Target, thioredoxin: MKIEILGTGCSKCNKTKEIVEKAVKETGVDAEIIKVEDFDKILGYGVMVTPALVVDGDVKAAGKVPSVDEIKKWIKK

Starting antibody Fv: VH: QVQLVQSGAEVKKPGASVKVSCKASGYTFTSYFIHWVRQAPGQGLEWMGYIVPKYGITKYNEKFKGKATMTSDTSASTAYMELSSLRSDDTAVYYCARFEFMERGLDYWGQGTTVTVSS VL: DIVMTQSPSTLSASVGDRVTITCKASQSDDDYVAWYQQKPGKAPKLLISDGDKLQSGVPSRFSGSGSGTEFTLTISSLQPDDFATYFCQQLEDNIITFGQGTKLEIK

Backbone model:
């Protein structure tokens, strides 16, 4: 499973990374967590705002910090 | 000098289709989103979706899935929106607008294309 | 669903008045609000992005503020050119949502 966090080191972006790490630890899912900061790569996901969360190529959230429970739902399946 | 110039007004019968064009100039077309926004007579603004011309990526407001098809031609710096199976309640002004990722807003708009659907 | 509730729907005011237009978001964590001005027969014009960032060429009498679920557009001293319809816009979950508009009319 690949989990991509789109954006730079903003406060919302850093918070999103923390919550993703917590959700992965609590579910035990085997996941590679990747920070994506390159503009062309971000544009290639078609997101208008960061932070954005992408799970196996599918954009799950953009412009908000998801809850740990929301992230668990996206990565369990 | 950023400019979005849209195709002219259209009058259509129910069941027909229409394709609206939006020609961009004065900026790097492939570095920006193009959004489509409609405004029915006397009504507010309604977001329809976007295209990312560099990658051909689209996202539609759920209301317009199956109604609108957004495409682009990067060699012509032009975005298109096709509306199918037109109904009288599709009568509106249709705008294209540029979205700047760093500004997070629709900073330049076309002049609008009036589509009138009448029997 | 994300809903932007704009108030008032119509506002009557005189030249020189201070006016305030409010948008409320249905969710509490939205920082990406924009404001647009639209005159009859013309496309909307972006005034403010990111809640408070004034766009180039927009008069300084326009300002935006707010956080969480409530955002305001303020015109500190209304001018004749400011009679128009104003829309807020939220960007969340990669979706744009507009408020229903506020028509600012001469009293």
């Amino acid at each position: 499973m690949k989990i991509e966090i789109l954006g730079t080191g903003c406060s919302k972006c850093n918070k999103t990374k923390e919550i993703v790490e917590k959700a992965v630890k609590e579910t035990g899912v085997d996941a590679e967590i990747i920070k994506v900061e390159d503009f062309d790569k971000i544009l290639g996901y078609g997101v208008m705002v960061t932070p954005a969360l992408v799970v196996d190529g599918d954009v799950k959230a953009a412009g908000k910090v998801p809850s740990v429970d929301e992230i668990k739902k996206w990565i369990k399946k | 000098q950023v400019q979005l110039v849209q195709s002219g007004a259209e009058v259509k019968k129910p069941g027909a289709s229409v394709k609206v064009s939006c020609k961009a100039s004065g900026y790097t077309f492939t570095s920006y989103f193009i959004h489509w926004v409609r405004q029915a007579p006397g009504q507010g603004l309604e977001w329809m979706g976007y295209i990312v011309p560099k990658y051909g990526i689209t996202k539609y407001n759920e209301k317009f899935k199956g109604k609108a098809t957004m495409t682009s031609d990067t060699s012509a710096s032009t975005a298109y929106m096709e509306l199918s199976s037109l109904r009288s309640d599709d009568t509106a002004v249709y705008y294209c607008a540029r979205f700047e990722f760093m500004e997070r807003g629709l900073d330049y708009w076309g002049q609008g294309t009036t589509v009138t659907v009448s029997s | 669903d994300i809903v932007m509730t704009q108030s008032p729907s119509t506002l009557s005011a005189s030249v020189g008045d201070r006016v305030t237009i409010t948008c409320k978001a249905s969710q509490s964590d939205d920082d990406y609000v924009a404001w647009y001005q639209q005159k009859p027969g013309k496309a909307p014009k972006l005034l403010i992005s990111d809640g408070d960032k004034l766009q180039s060429g927009v008069p300084s009498r326009f300002s935006g503020s707010g956080s969480g679920t409530e955002f305001t557009l303020t015109i500190s001293s209304l001018q004749p050119d400011d009679f128009a319809t104003y829309f807020c816009q939220q960007l969340e979950d990669n979706i744009i949502t507009f408020g229903q508009g506020t028509k600012l009319e001469i009293k």

The site runs from a target helix (Phe39 to Gly44) into a largely hydrophobic loop (Gly46 to Thr50), with Lys12 and Ala62 to Lys64 alongside. The heavy chain covers the helix, the light chain reaches the lysines, and both meet around Met48. Numbering is sequential along each chain, and binder residues are labelled heavy-chain or light-chain. All structures and outcomes here are computed predictions, not measurements, and real binding may differ.

Heavy-chain V52W changes a CDR-H2 valine that rests on target Leu43. Judged against the starting design, the variant's predicted hold is looser. The tryptophan reaches Leu43 and Gly44, but heavy-chain Tyr55 loses both of those contacts and its hydrogen bond to the Asp40 backbone. The big ring probably crowds out a useful neighbour.

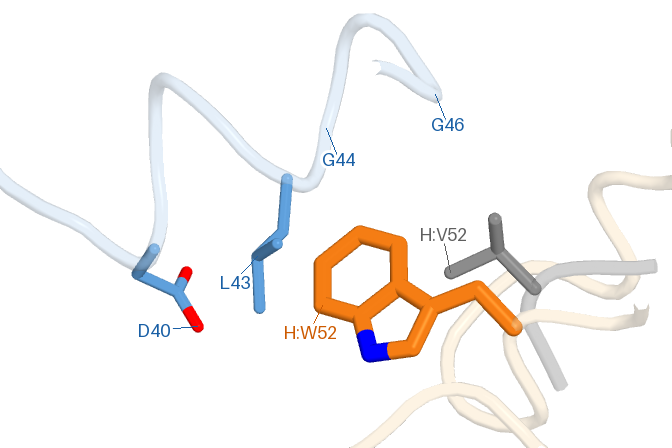
Heavy-chain V52W, old side chain gray and new one orange, with target Asp40, Leu43, Gly44 and Gly46 in blue. Only one of the repeated predictions is pictured each time, with dashes for its possible hydrogen bonds; only those that persist from model to model count as bonds in the text.

Heavy-chain V52A+F101E alters that same valine and a CDR-H3 phenylalanine lying against target Phe39, Ile42, Met48, Val49 and Thr50. With this pair, the modelled association seems to deteriorate sharply. The binder cannot be placed reliably, so there are no new contacts to read. Burying a carboxylate in a greasy patch is a plausible cause, though the smaller alanine could contribute.

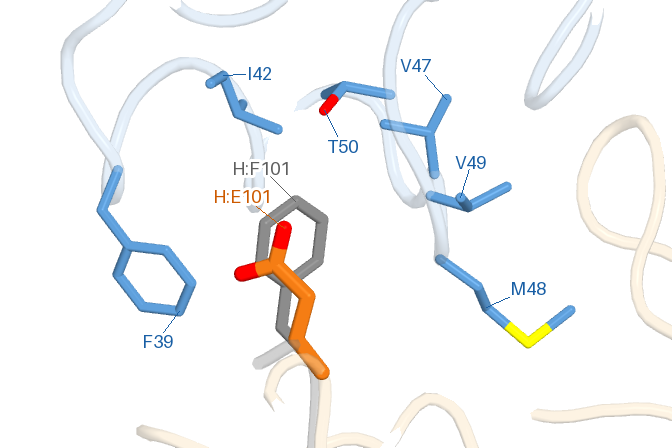
Heavy-chain F101E, overlaid on the earlier design's pose, with target Phe39, Ile42 and Val47 to Thr50.

In heavy-chain F33I + light-chain D93N, the original phenylalanine touches target Leu43 and Gly46 to Met48, while the aspartate makes a backbone hydrogen bond with Ala62 and a salt bridge with Lys64. Predicted binding is preserved. The isoleucine keeps Leu43 and Met48, heavy-chain Tyr50 now leans on Gly46, and the asparagine only grazes its partners. Neither the ring nor the salt bridge looks essential.

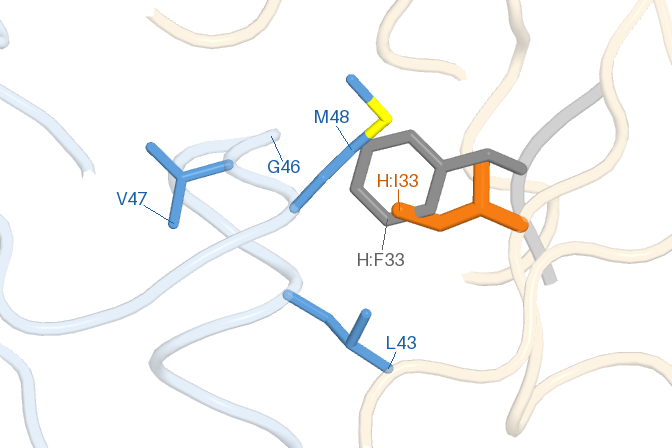
Heavy-chain F33I with target Leu43, Gly46, Val47 and Met48.

Heavy-chain S31M+F101W enlarges a serine that brushes target Phe39 and the phenylalanine spanning the helix and loop. The binder comes out no more or less sticky in the prediction. Methionine now sits against Phe39, and tryptophan keeps the old ring's partners except Val49. The patch apparently accepts a larger aromatic, with no net gain for this pair.

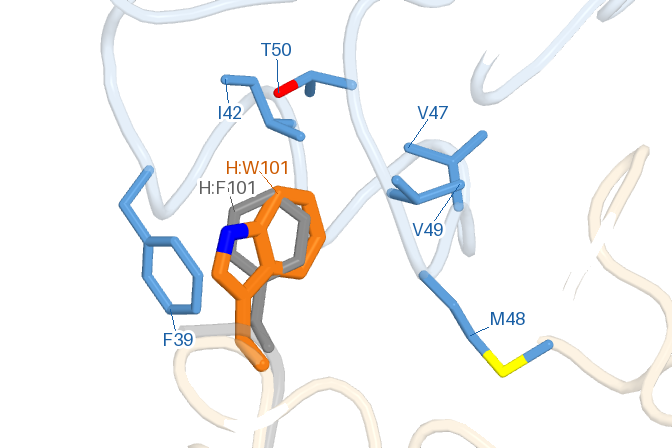
Heavy-chain F101W with target Phe39, Ile42 and Val47 to Thr50.

Light-chain I95V trims a CDR-L3 residue that hardly reaches target Met48. With valine present, the grip is expected to stay as it was. The contact remains marginal, so the missing methyl group was probably doing little.

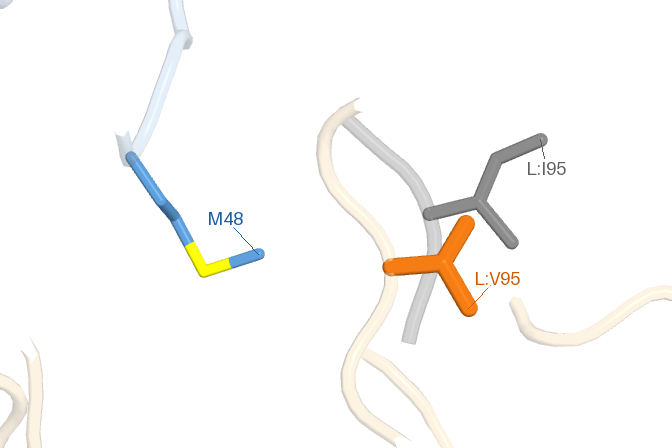
Light-chain I95V with target Met48.

Heavy-chain F33I+M102F replaces the ring over target Leu43 and Gly46 to Met48, along with a CDR-H3 methionine that has no lasting contact. Against the starting design, the computed hold is firmer, and this becomes the current lead. Heavy-chain Phe102 meets target Phe39, and heavy-chain Tyr50 and Ile57 settle on Gly46. Heavy-chain Arg104 leaves Val49, and light-chain Asn94 loses its hydrogen bond to Gly46. The new aromatic pairing is an attractive explanation, but this variant cannot separate the mutations.

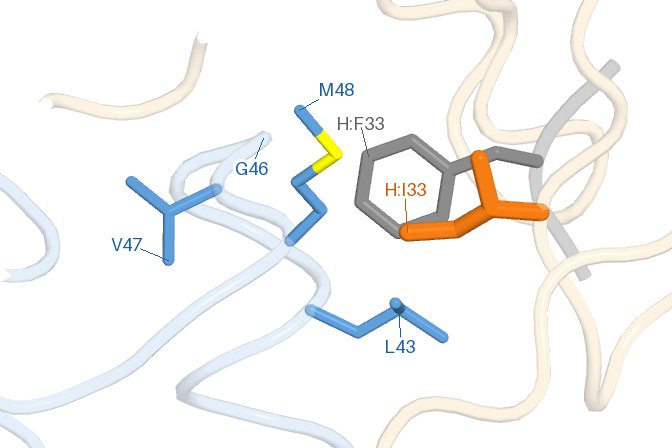
Heavy-chain F33I beside target Leu43 and Gly46 to Met48.

Heavy-chain S31E puts a charge where serine skims target Phe39. With it, the modelled association seems to hold. Glutamate only brushes Phe39 and Leu43, consistent with a rim position where a charge can stay solvated.

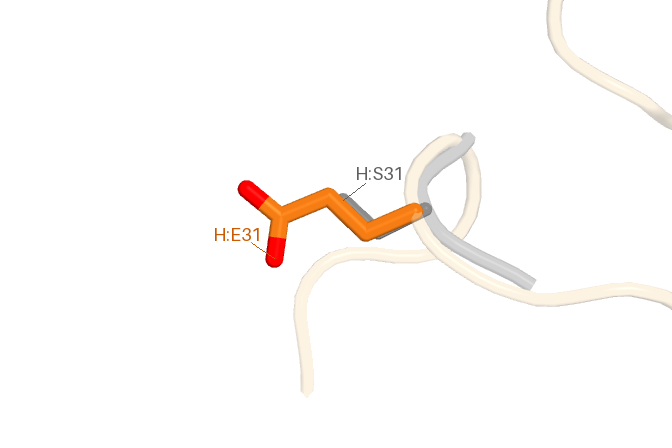
Heavy-chain S31E, with no target residue close enough to draw.

Heavy-chain Y50V + light-chain D93S changes a tyrosine that hydrogen-bonds to the target Gly46 backbone and lies against Gly46 and Met48, plus the aspartate whose backbone pairs with Ala62. Predicted binding is severely impaired. Serine keeps the backbone pairing, but valine loses Gly46 and scarcely reaches Met48. Heavy-chain Ile57 and light-chain Ile96 also come away from those respective residues. This points toward the missing tyrosine, although it is not tested alone.

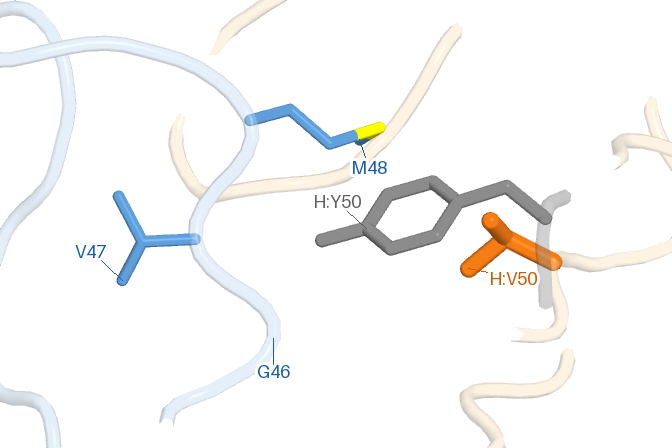
Heavy-chain Y50V with target Gly46, Val47 and Met48.

Light-chain D29G+N94R replaces an aspartate just within reach of target Lys12 and an asparagine that touches Val47, Val49 and Ala62 while hydrogen-bonding to the Met48 and Ala62 backbones. In the model, the pair renders the binder less sticky. Arginine lies along Val47 and Val59 without those hydrogen bonds, and glycine merely grazes Lys64. A short amide likely fits against this backbone better, though glycine's flexibility may also cost something.

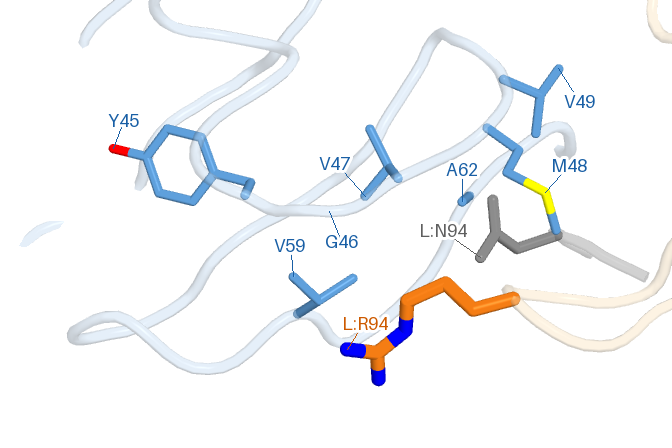
Light-chain N94R with target Tyr45 to Val49, Val59 and Ala62.

Heavy-chain I57V shortens a side chain resting on target Gly44 and Gly46. With this mutation in place, the hold is expected to loosen. Valine makes no persistent contact, and heavy-chain Phe101 slips off Val49. Glycines have no side chain to meet the binder halfway, so isoleucine's extra reach probably matters.

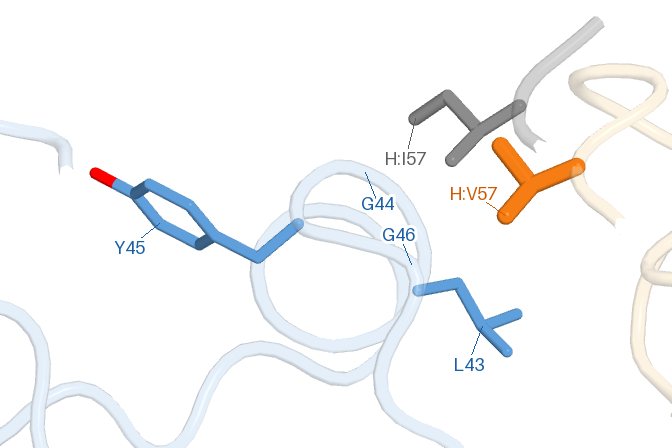
Heavy-chain I57V with target Leu43 to Gly46.

Heavy-chain I33M+F102D swaps the isoleucine on target Leu43 and Met48 and the ring on Phe39. Judged against the current lead, the predicted hold is looser. Methionine adds contacts with Gly46 and Val47, while aspartate loses Phe39 and heavy-chain Ile57 loses Gly46. Those losses plausibly outweigh whatever the methionine supplies.

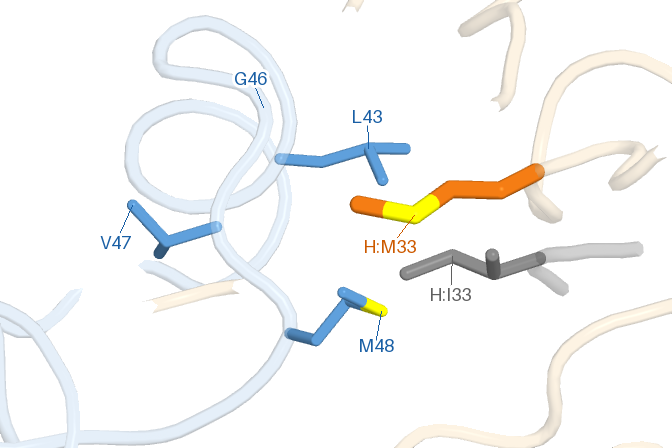
Heavy-chain I33M with target Leu43 and Gly46 to Met48.

Heavy-chain K54A + light-chain D93G changes a lysine salt-bridged to target Asp40 and the aspartate whose backbone bonds to Ala62. The computed association seems to hold. Alanine has no lasting contact and glycine only skims Ala62. Exposed polar interactions compete with water, which may explain why these can be spared.

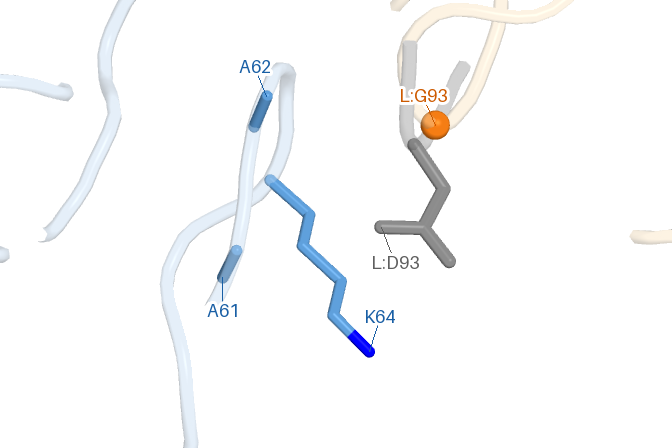
Light-chain D93G with target Ala61, Ala62 and Lys64.

Heavy-chain F99Y adds a hydroxyl to a CDR-H3 ring that presses on target Met48. Predicted binding is improved, and the mutation joins the current lead. Tyrosine keeps the packing and adds a hydrogen bond to the Met48 backbone, while heavy-chain Lys54 sits more snugly on Asp40. The likely benefit is satisfying a backbone polar group without giving up hydrophobic contact.

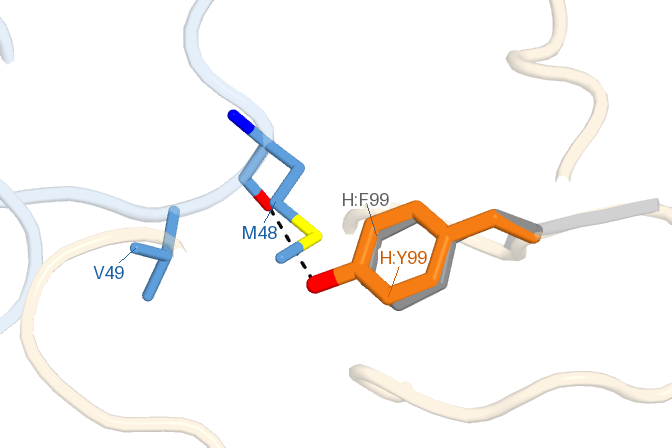
Heavy-chain F99Y with target Met48 and Val49.

Heavy-chain F102M returns the ring on target Phe39 to the original methionine. This leaves the binder less sticky in the prediction. Methionine finds no stable partner, and other contacts are unchanged. Because the mutation stands alone, it supports a contribution from the phenylalanine itself, presumably through aromatic packing.

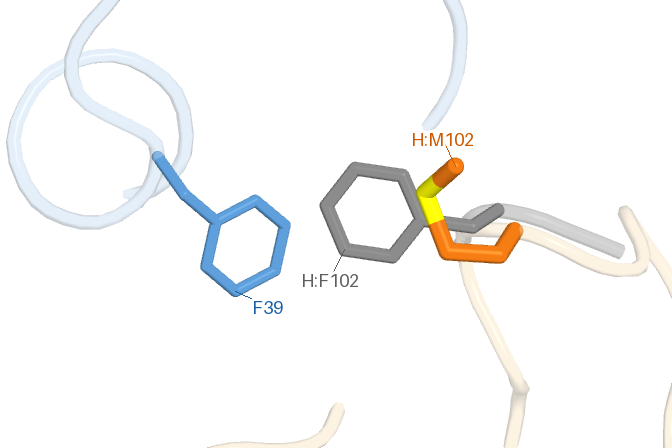
Heavy-chain F102M with target Phe39.

Heavy-chain K54L replaces the lysine that both rests on target Asp40 and pairs with its charge. With leucine there, the grip is expected to be about the same. Leucine keeps the packing without the salt bridge, and heavy-chain Phe101 picks up Leu43. As with alanine, the positive charge appears dispensable.

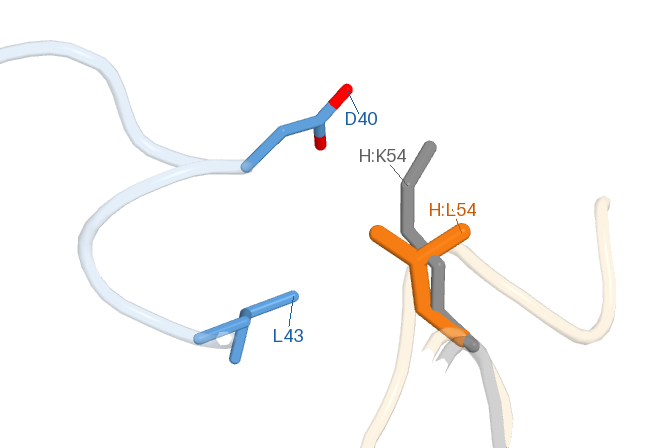
Heavy-chain K54L with target Asp40 and Leu43.

Heavy-chain P53T + light-chain I96G changes a CDR-H2 proline with no regular target contact and a CDR-L3 isoleucine lying against target Met48. Compared with the current lead, the modelled hold is firmer, so both are kept. Threonine stays off the target, and glycine hardly reaches Met48. Heavy-chain Val52 gains Gly46, heavy-chain Arg104 regains Val49, and light-chain Glu92 meets Lys64. Meanwhile, heavy-chain Phe101 and light-chain Leu91 leave Val49, and light-chain Asn94 loses its backbone bond to Ala62. The loops may be resettling, but the contacts do not clearly explain the gain or assign it to either mutation.

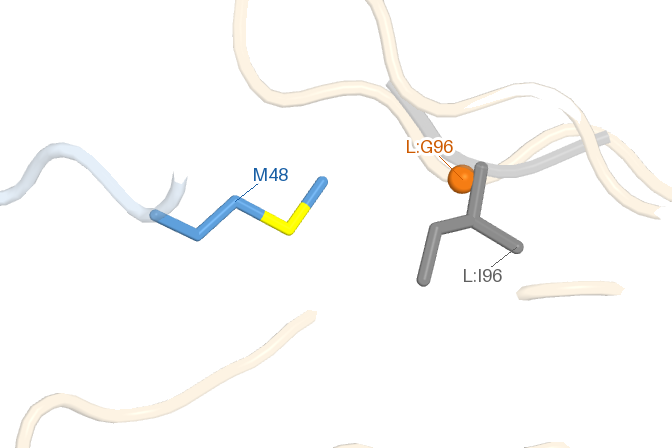
Light-chain I96G with target Met48.

That variant is the best overall, carrying heavy-chain F33I+P53T+F99Y+M102F and light-chain I96G. It is predicted to bind far better than the starting design, and its interface is modelled with confidence.

Final sequence: VH: QVQLVQSGAEVKKPGASVKVSCKASGYTFTSYIIHWVRQAPGQGLEWMGYIVTKYGITKYNEKFKGKATMTSDTSASTAYMELSSLRSDDTAVYYCARYEFFERGLDYWGQGTTVTVSS VL: DIVMTQSPSTLSASVGDRVTITCKASQSDDDYVAWYQQKPGKAPKLLISDGDKLQSGVPSRFSGSGSGTEFTLTISSLQPDDFATYFCQQLEDNIGTFGQGTKLEIK

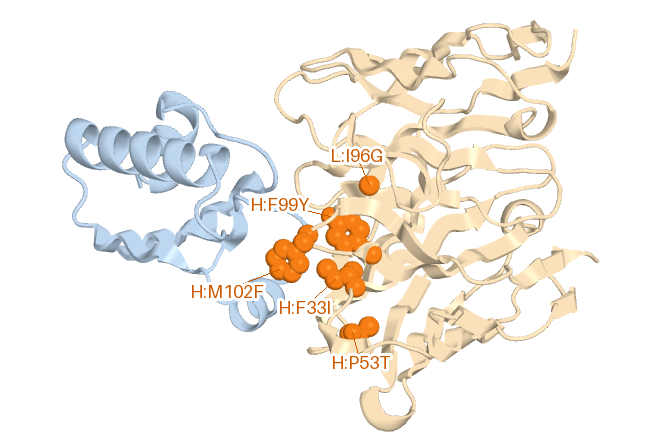
The final complex, with the target pale blue, the binder pale orange and side chains that differ from the start as orange spheres.

For this target, the predictions favor surrounding Met48 with hydrophobic contact while hydrogen-bonding to the backbone of its loop. Heavy-chain Tyr50 and Tyr99 do both jobs, and light-chain Asn94 adds a compact hydrogen-bonding group. Toward the target helix, they favor aromatics at heavy-chain 101 and 102 against Phe39, an isoleucine at heavy-chain 57 to reach Gly44 and Gly46, and a modest side chain at heavy-chain 52 that leaves room for heavy-chain Tyr55.

Heavy-chain 31 and 54 and light-chain 93 and 95 look tolerant, and the salt bridges tested appear optional. Light-chain 96 can even be glycine, at least alongside heavy-chain P53T. The predictions argue against tryptophan at heavy-chain 52, shortening heavy-chain 57 and removing the ring at heavy-chain 102. On the less certain evidence of paired mutations, also avoid acidic residues facing target Phe39, a small side chain at heavy-chain 50 and arginine at light-chain 94.